# Fitting a nanobody to a bacterial ABM domain-containing protein

A loop proline stands out on the target, a bacterial ABM domain-containing protein: the starting nanobody surrounds its ring with valines and aromatic side chains. Nearby lie methionines, phenylalanines and a few charged residues.

Target sequence: MNMTTLLYAEIRLKADMKDEFLDLVNSPEGFPITKSKPGFISAETAISTDESGQNTFHLWEKWEKMEDFENYMQDPNRNPECEFMQKWGSTMDGPPKMIFPELLDL

Starting binder: QVQLVETGGGLVQPGGSLRLSCTASGFDVKDGFMTWYRQAPGKQRELVAVIRTGNGNTNYTDSVRGRFTISRDNTKNMVYLQMNSLKPEDTAVYYCNVFGWPSWGQGTQVTVSS

Modelled complex:
């Protein structure tokens, strides 16, 4: 099948929304759902803050294969109209940036 | 402000073709994981196709694989869905979206009927 999928995402946060964003990530509908999905391997998360005070959430995830991530995208709690996504999106300063770098063995 | 506007739907006969367009504003499609969904009457919205707009890699649900092609033009901030060999079961409202964003546009109606 396919090689391990690595994704990197970054999400710019609205002013003063860092705590609400992180509360939602930690809620039962947030990251716990992601971690429960078939094929999820691991994630690393971080916050950076620029000189203007804007916070950016950084996320690296590994999945067994791209298909597993695509199945996760279809979870009802990731439907754009669901309550969780409405609340979570309201904390964001635009859509997530997402890239799928080639995982290297260096 | 983020907006996604779908166009290009219409009425076609079985076997026909349509090309849908998605115009994005308020963010760069090159930075997103862009998608097409469809919703048939009485059904839940279903994922149809995805494109990782940075490198152009694509995937499709089985029912459309080989008939539909998702593509993008990052310089025009657009995503497309070329639909060939259309069948009555492809009748739906088609929506584009960017993963992680909580809003749908109005969509564009595709009707496949003889």
């Amino acid at each position: 099948m396919n090689m391990t999928t690595l994704l990197y995402a970054e999400i710019r946060l609205k002013a003063d929304m860092k705590d609400e964003f992180l509360d939602l990530v930690n809620s039962p509908e947030g990251f716990p759902i992601t971690k429960s999905k078939p094929g999820f391997i691991s994630a690393e998360t971080a916050i950076s803050t620029d000189e203007s005070g804007q916070n950016t959430f950084h996320l690296w995830e590994k999945w067994e294969k791209m298909e597993d991530f695509e199945n996760y995208m279809q979870d009802p709690n990731r439907n754009p109209e669901c309550e969780f996504m409405q609340k979570w999106g309201s904390t964001m300063d635009g859509p997530p940036k997402m890239i799928f770098p080639e995982l290297l063995d260096l | 402000q983020v907006q996604l506007v779908e166009t290009g739907g219409g009425l076609v006969q079985p076997g026909g073709s349509l090309r849908l367009s998605c115009t994005a504003s308020g963010f760069d499609v090159k930075d997103g994981f862009m998608t097409w969904y469809r919703q048939a009457p009485g059904k839940q919205r279903e994922l149809v196709a995805v494109i990782r707009t940075g490198n152009g890699n694509t995937n499709y649900t089985d029912s459309v694989r080989g008939r539909f092609t998702i593509s993008r033009d990052n310089t025009k901030n657009m995503v497309y869905l070329q639909m060939n060999s259309l069948k009555p079961e492809d009748t739906a409202v088609y929506y584009c979206n960017v993963f992680g964003w909580p809003s749908w546009g109005q969509g564009t109606q595709v009707t496949v009927s003889s």

Nothing here is measured; both the structures and the outcomes are computed. Numbering runs sequentially along each chain, without an antibody scheme. Each step makes swaps in the template, the best binder so far, and only improvements carry forward.

## Step 1: F27V and V98L

Would the F27V, V98L variant bind more weakly than the template, or more strongly? Far more weakly, the prediction says. Both positions still meet target P95, while binder P102 loses target M85. The fit around P95 may suffer, but neither swap is isolated.

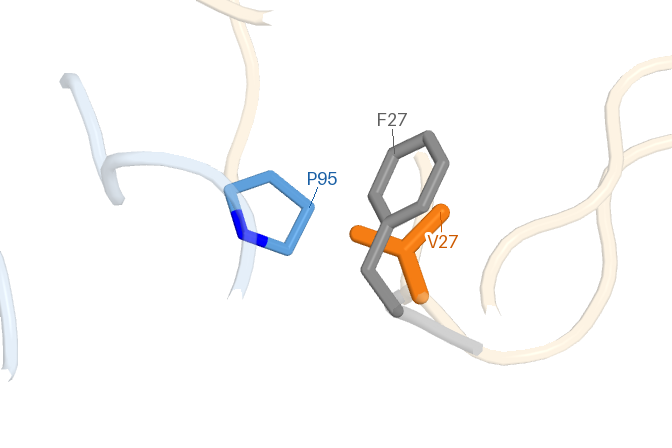
F27V beside target P95, with the old side chain gray, the new one orange and the target blue. Throughout, dashed lines are the polar contacts of just the one model drawn; the text follows the consensus of the predictions, so the two can differ.

## Step 2: D31Q

Does D31Q give better affinity than the template has? No, predicted affinity is about equal. Glutamine keeps the contact with target K97 and the hydrogen bond to target M98, which joins two backbones and needs no particular side chain. Binder N59 loses target E70.

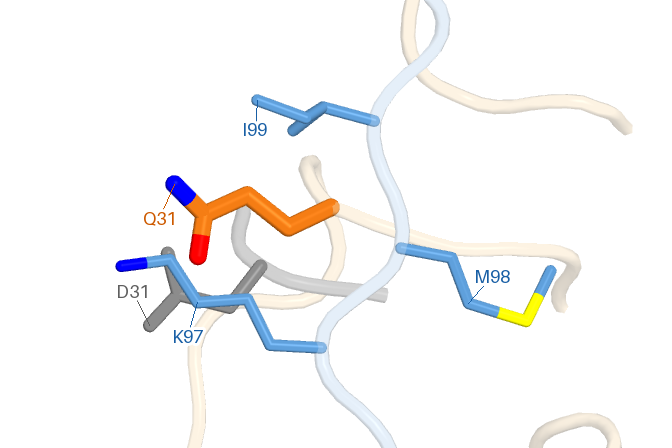
D31Q with target K97, M98 and I99.

## Step 3: F27Y

Does F27Y leave binding better or worse? Neither; modelled binding looks about equal. The ring stays against target P95, and tyrosine adds a hydrogen bond to the backbone of target P96. That bond may only repay the cost of taking a hydroxyl out of water.

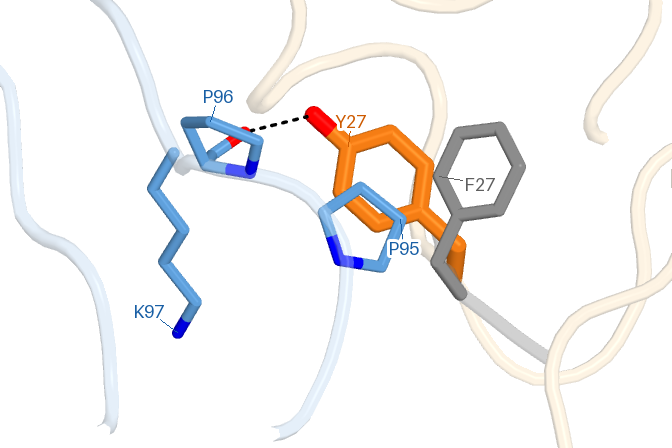
F27Y with target P95, P96 and K97.

## Step 4: G32V, T53P and N57R

Would the G32V, T53P, N57R variant bind more weakly or more strongly? More strongly, by prediction, and it becomes the template.

In CDR2, P53 rests on target M98 and F100, whereas threonine had no lasting contact. Binder V32 only grazes target P95 to K97, and R57 finds no steady partner. The new nonpolar contact is a plausible cause, though credit belongs to the set.

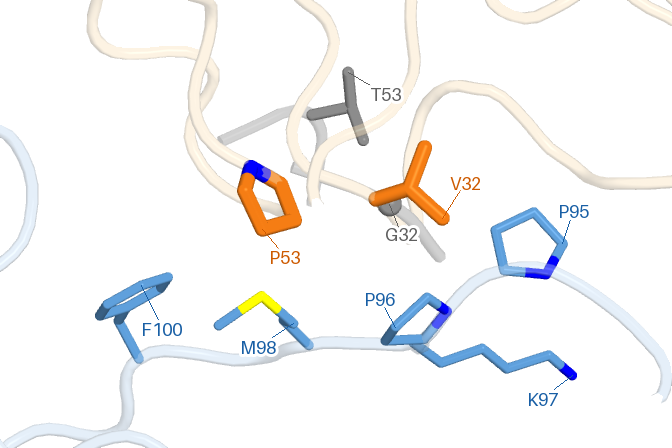
G32V and T53P with target P95 to M98 and F100.

## Step 5: F99L and G100L

Do F99L and G100L improve affinity? No, expected affinity is much poorer. In CDR3, L99 keeps target M73 but loses Y72. L100 reaches target M73, R78, M85 and P96, where glycine hardly touched anything. Binder F33 and L47 shed contacts, so the added bulk may unseat other parts of the interface.

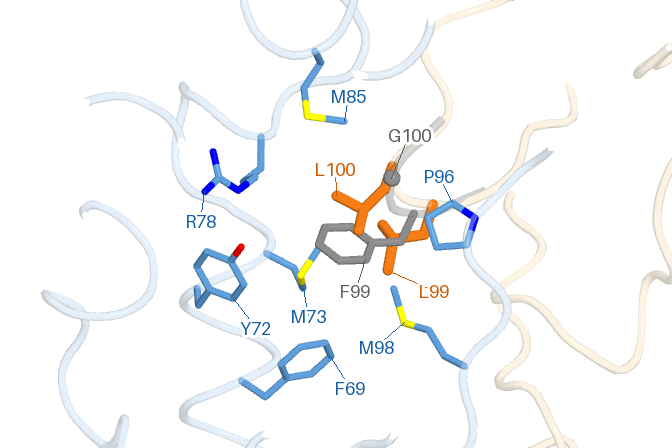
F99L and G100L with target Y72, M73, R78, M85 and P96.

## Step 6: F33H, F99Y and S103L

Is binding better or worse with F33H, F99Y and S103L? Neither; computed binding is about level. H33 loses target M66 and F69, Y99 trades target Y72 for M85, and L103 makes no steady contact. Binder R57 gains a salt bridge to target E70, so gains and losses may cancel.

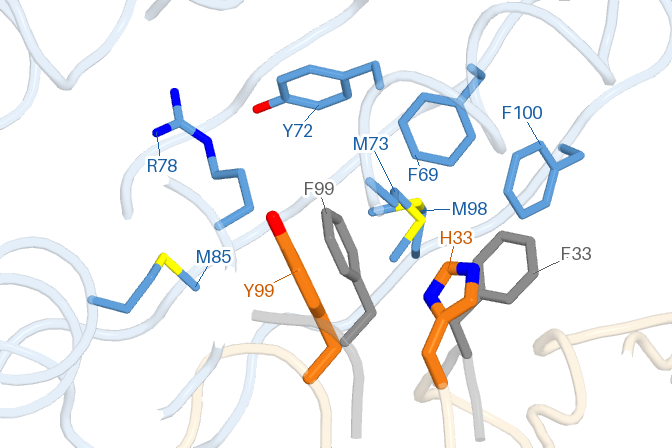
F33H and F99Y with target F69, Y72, M73, M85 and F100.

## Step 7: D31L and G100D

Would D31L with G100D weaken binding or strengthen it? Weaken it, according to the prediction. L31 keeps the backbone bond to target M98 and adds contact with K97. D100 presses against target W88 and P96, and burying a charge in such nonpolar company may be the cost.

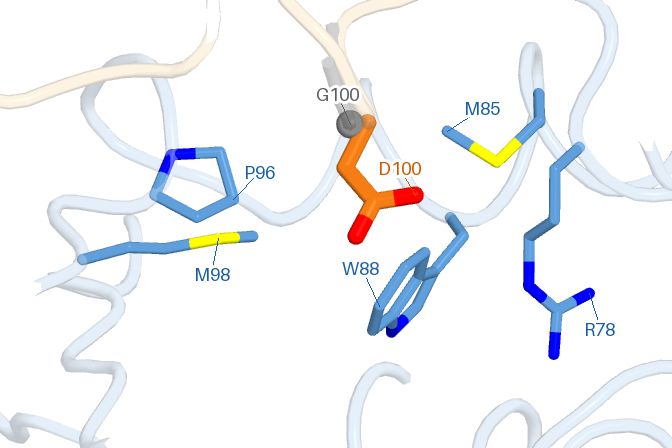
G100D with target M85, W88 and P96.

## Step 8: D31E and V98A

Do D31E and V98A raise affinity? No, it is predicted to stay about the same. The longer E31 forms a salt bridge with target K97. A98 still meets target P95, though binder V2 no longer does. Salt bridges often add little in water, or the swaps may offset each other.

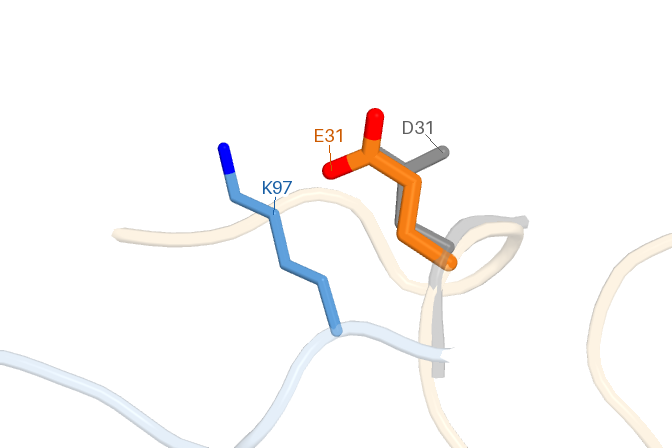
D31E with target K97.

## Step 9: V50P, F99Y and G100E

Do V50P, F99Y and G100E leave binding better or worse? Worse, as modelled. Binder position 50 still only brushes target M73, Y99 trades target Y72 for M98, and E100 meets target W88. An acid again sits against that ring, but proline could also disturb the binder's backbone.

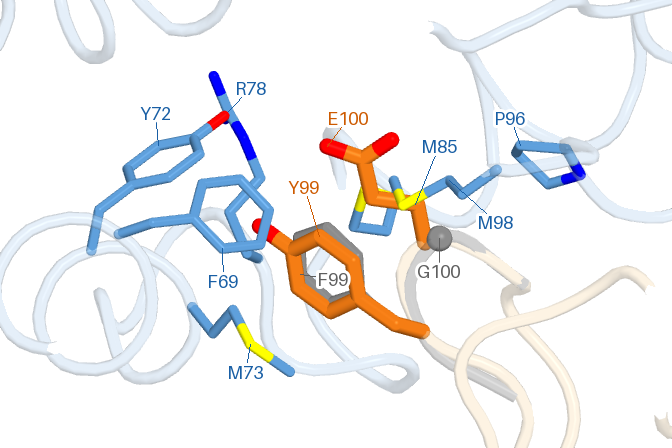
F99Y and G100E with target Y72, M73, M85 and M98.

## Step 10: F99I

Would the F99I variant bind more weakly or more strongly? Much more weakly, by prediction. Isoleucine holds target M73 but loses Y72, and binder F33, L47 and N59 each lose an interaction. Together with step 5, this suggests that a branched side chain cannot replace the flat ring here.

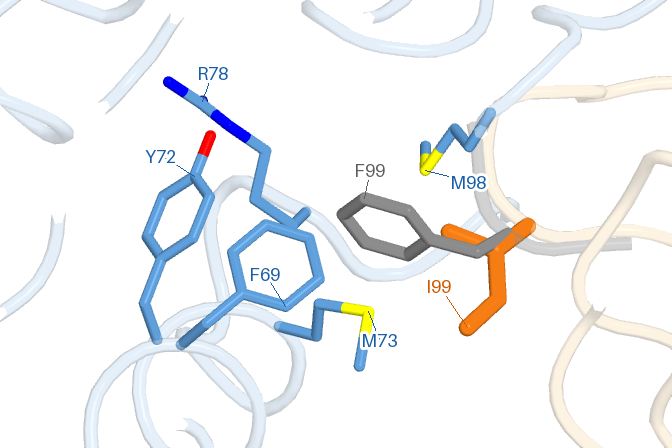
F99I with target F69, Y72 and M73.

## Step 11: W101L

Does W101L give better affinity? Yes, predicted affinity is better, and the swap joins the template. Leucine keeps target G94 and P95 and adds M92. Elsewhere, binder R57 pairs with target E70 and F99 reaches target M85, while some other contacts lapse. A smaller nonpolar side chain may let CDR3 settle more comfortably against this loop.

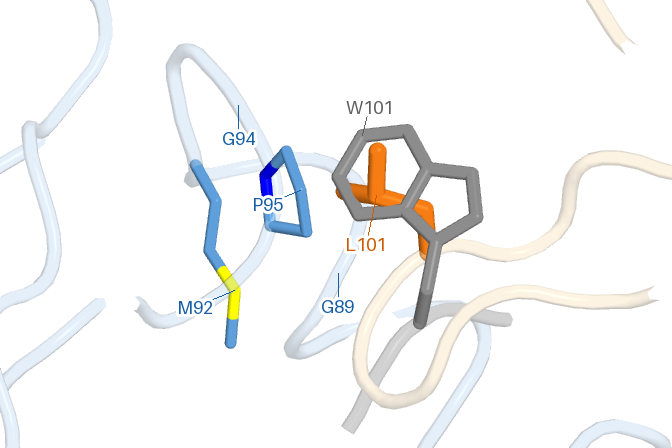
W101L with target G89, M92, G94 and P95.

## Step 12: D31Q and V98I

Is binding better or worse with D31Q and V98I? Worse, as computed. Both positions keep their partners, while binder F99 loses target M85 and P102 shifts away from target G89. D31Q alone was neutral on an earlier template, so extra bulk beside target P95 is the likelier cause.

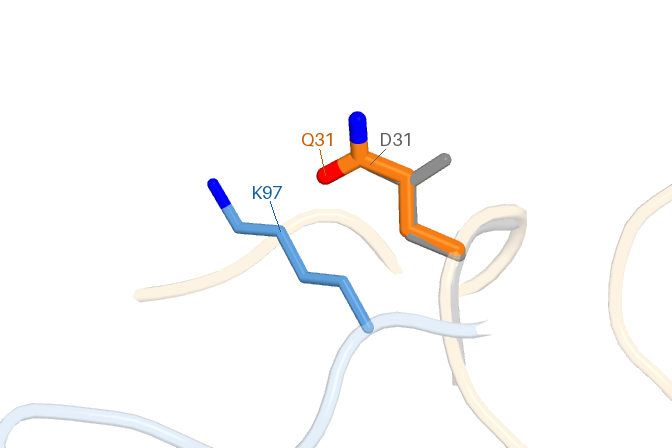
D31Q with target K97.

## Step 13: F99Y

Would F99Y alone weaken binding or strengthen it? Probably neither; the predictions are roughly equal. Tyrosine retains target M73, M85 and M98 and adds P96. The ring seems to be what matters, with the hydroxyl merely tolerated. F99 stays.

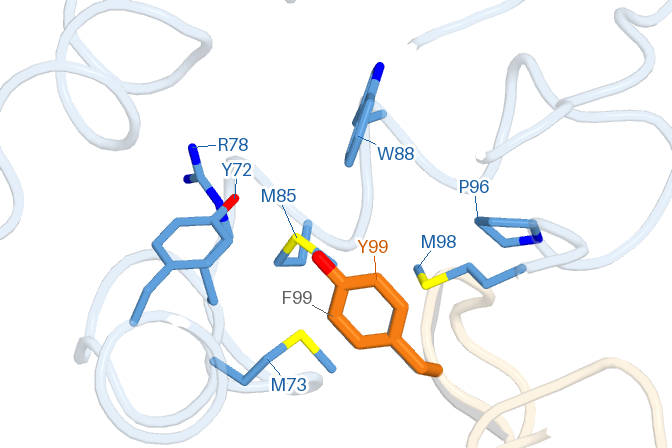
F99Y with target M73, M85, P96 and M98.

## Step 14: L101I

Does L101I improve affinity? No, expected affinity is about equal, so L101 stays. Isoleucine keeps target G94 and P95 but gives up M92. The gain in step 11 may therefore owe more to shedding tryptophan's bulk than to reaching that methionine.

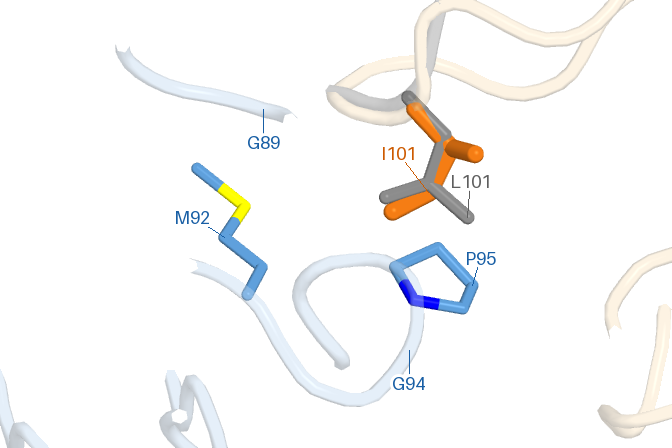
L101I with target M92, G94 and P95.

## Step 15: D31V and G100L

Do D31V and G100L leave binding better or worse? Worse, in the prediction. V31 preserves the contacts aspartate made. L100 lodges against target M85, W88 and P96, and binder F99 loses target M85. Leucine may crowd its neighbour, although the swaps are not separated.

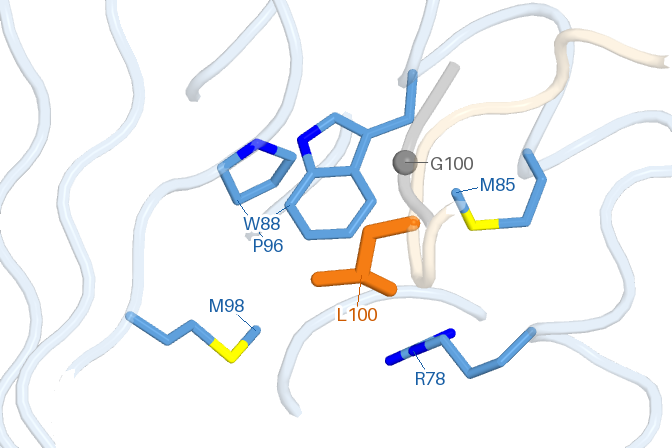
G100L with target M85, W88 and P96.

## Step 16: F33I and R52Y

Would the F33I, R52Y variant bind more weakly or more strongly? More strongly, as modelled, and both swaps enter the template.

I33 keeps target F69 and M98 but releases M73 and F100. Y52 retains arginine's contacts with target M66 and F100 and adds F69 and E70. The smaller I33 may make room for a ring that suits this largely nonpolar patch, but neither swap is tested alone.

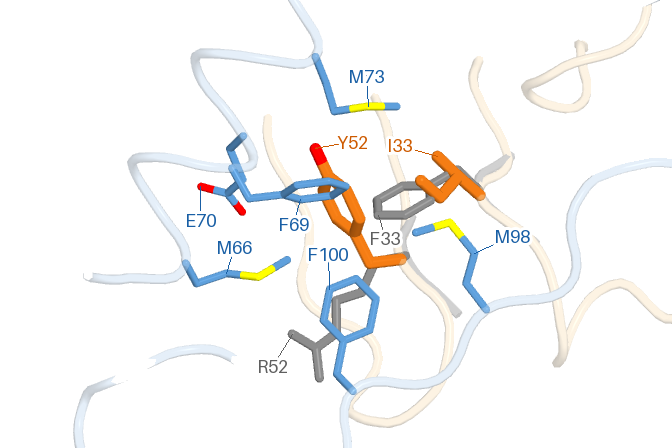
F33I and R52Y with target M66, F69, E70, M98 and F100.

## Step 17: V32L

Does V32L give better affinity? No, predicted affinity is poorer. Leucine keeps target P95 and adds K97, but binder L101 loses target M92 and P102 loses target G89. The longer side chain may nudge CDR3 out of place.

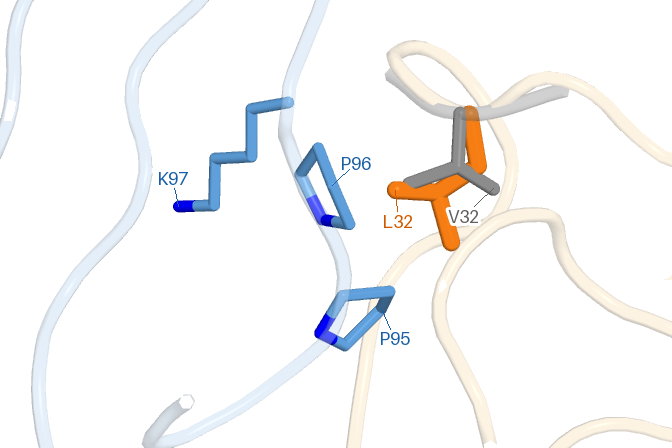
V32L with target P95, P96 and K97.

## The resulting binder

The best design comes from step 16 and carries G32V, F33I, R52Y, T53P, N57R and W101L. It is predicted to bind far better than the start, with a confidently modelled interface.

Final binder: QVQLVETGGGLVQPGGSLRLSCTASGFDVKDVIMTWYRQAPGKQRELVAVIYPGNGRTNYTDSVRGRFTISRDNTKNMVYLQMNSLKPEDTAVYYCNVFGLPSWGQGTQVTVSS

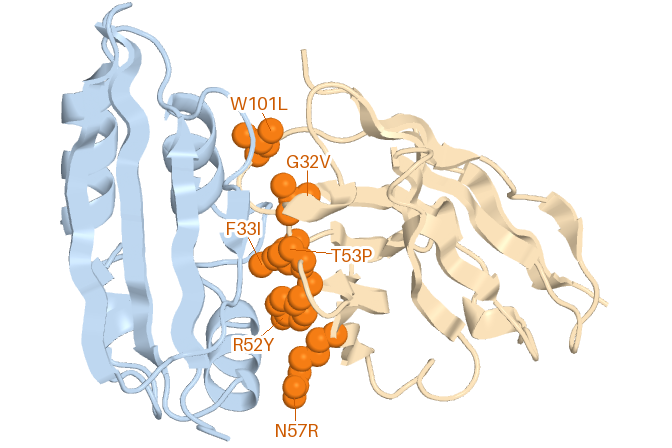
The final complex, with the target pale blue, the binder pale orange and the changed side chains as orange spheres.

## What this target wants

The predictions favor well-sized nonpolar side chains in two areas. Around target M66, F69, M98 and F100, they favor binder I33, Y52 and P53, each introduced alongside other swaps. Along target M92 to P95, they favor leucine or isoleucine at binder position 101, valine over leucine at 32, and probably a ring at 27 and a small residue at 98.

Between these areas, binder position 99 does best with phenylalanine or tyrosine against target M73 and M85. Polar contacts complete the modelled interface: binder R57 pairs with target E67 and E70, binder R45 with target E81, and the backbone of binder D31 with that of target M98.

The predictions argue against losing the ring at binder position 99 or enlarging V32 or V98. They also favor keeping binder G100, since every variant replacing it fares worse, though always with other swaps present. Extra contacts alone do not reliably improve predicted binding.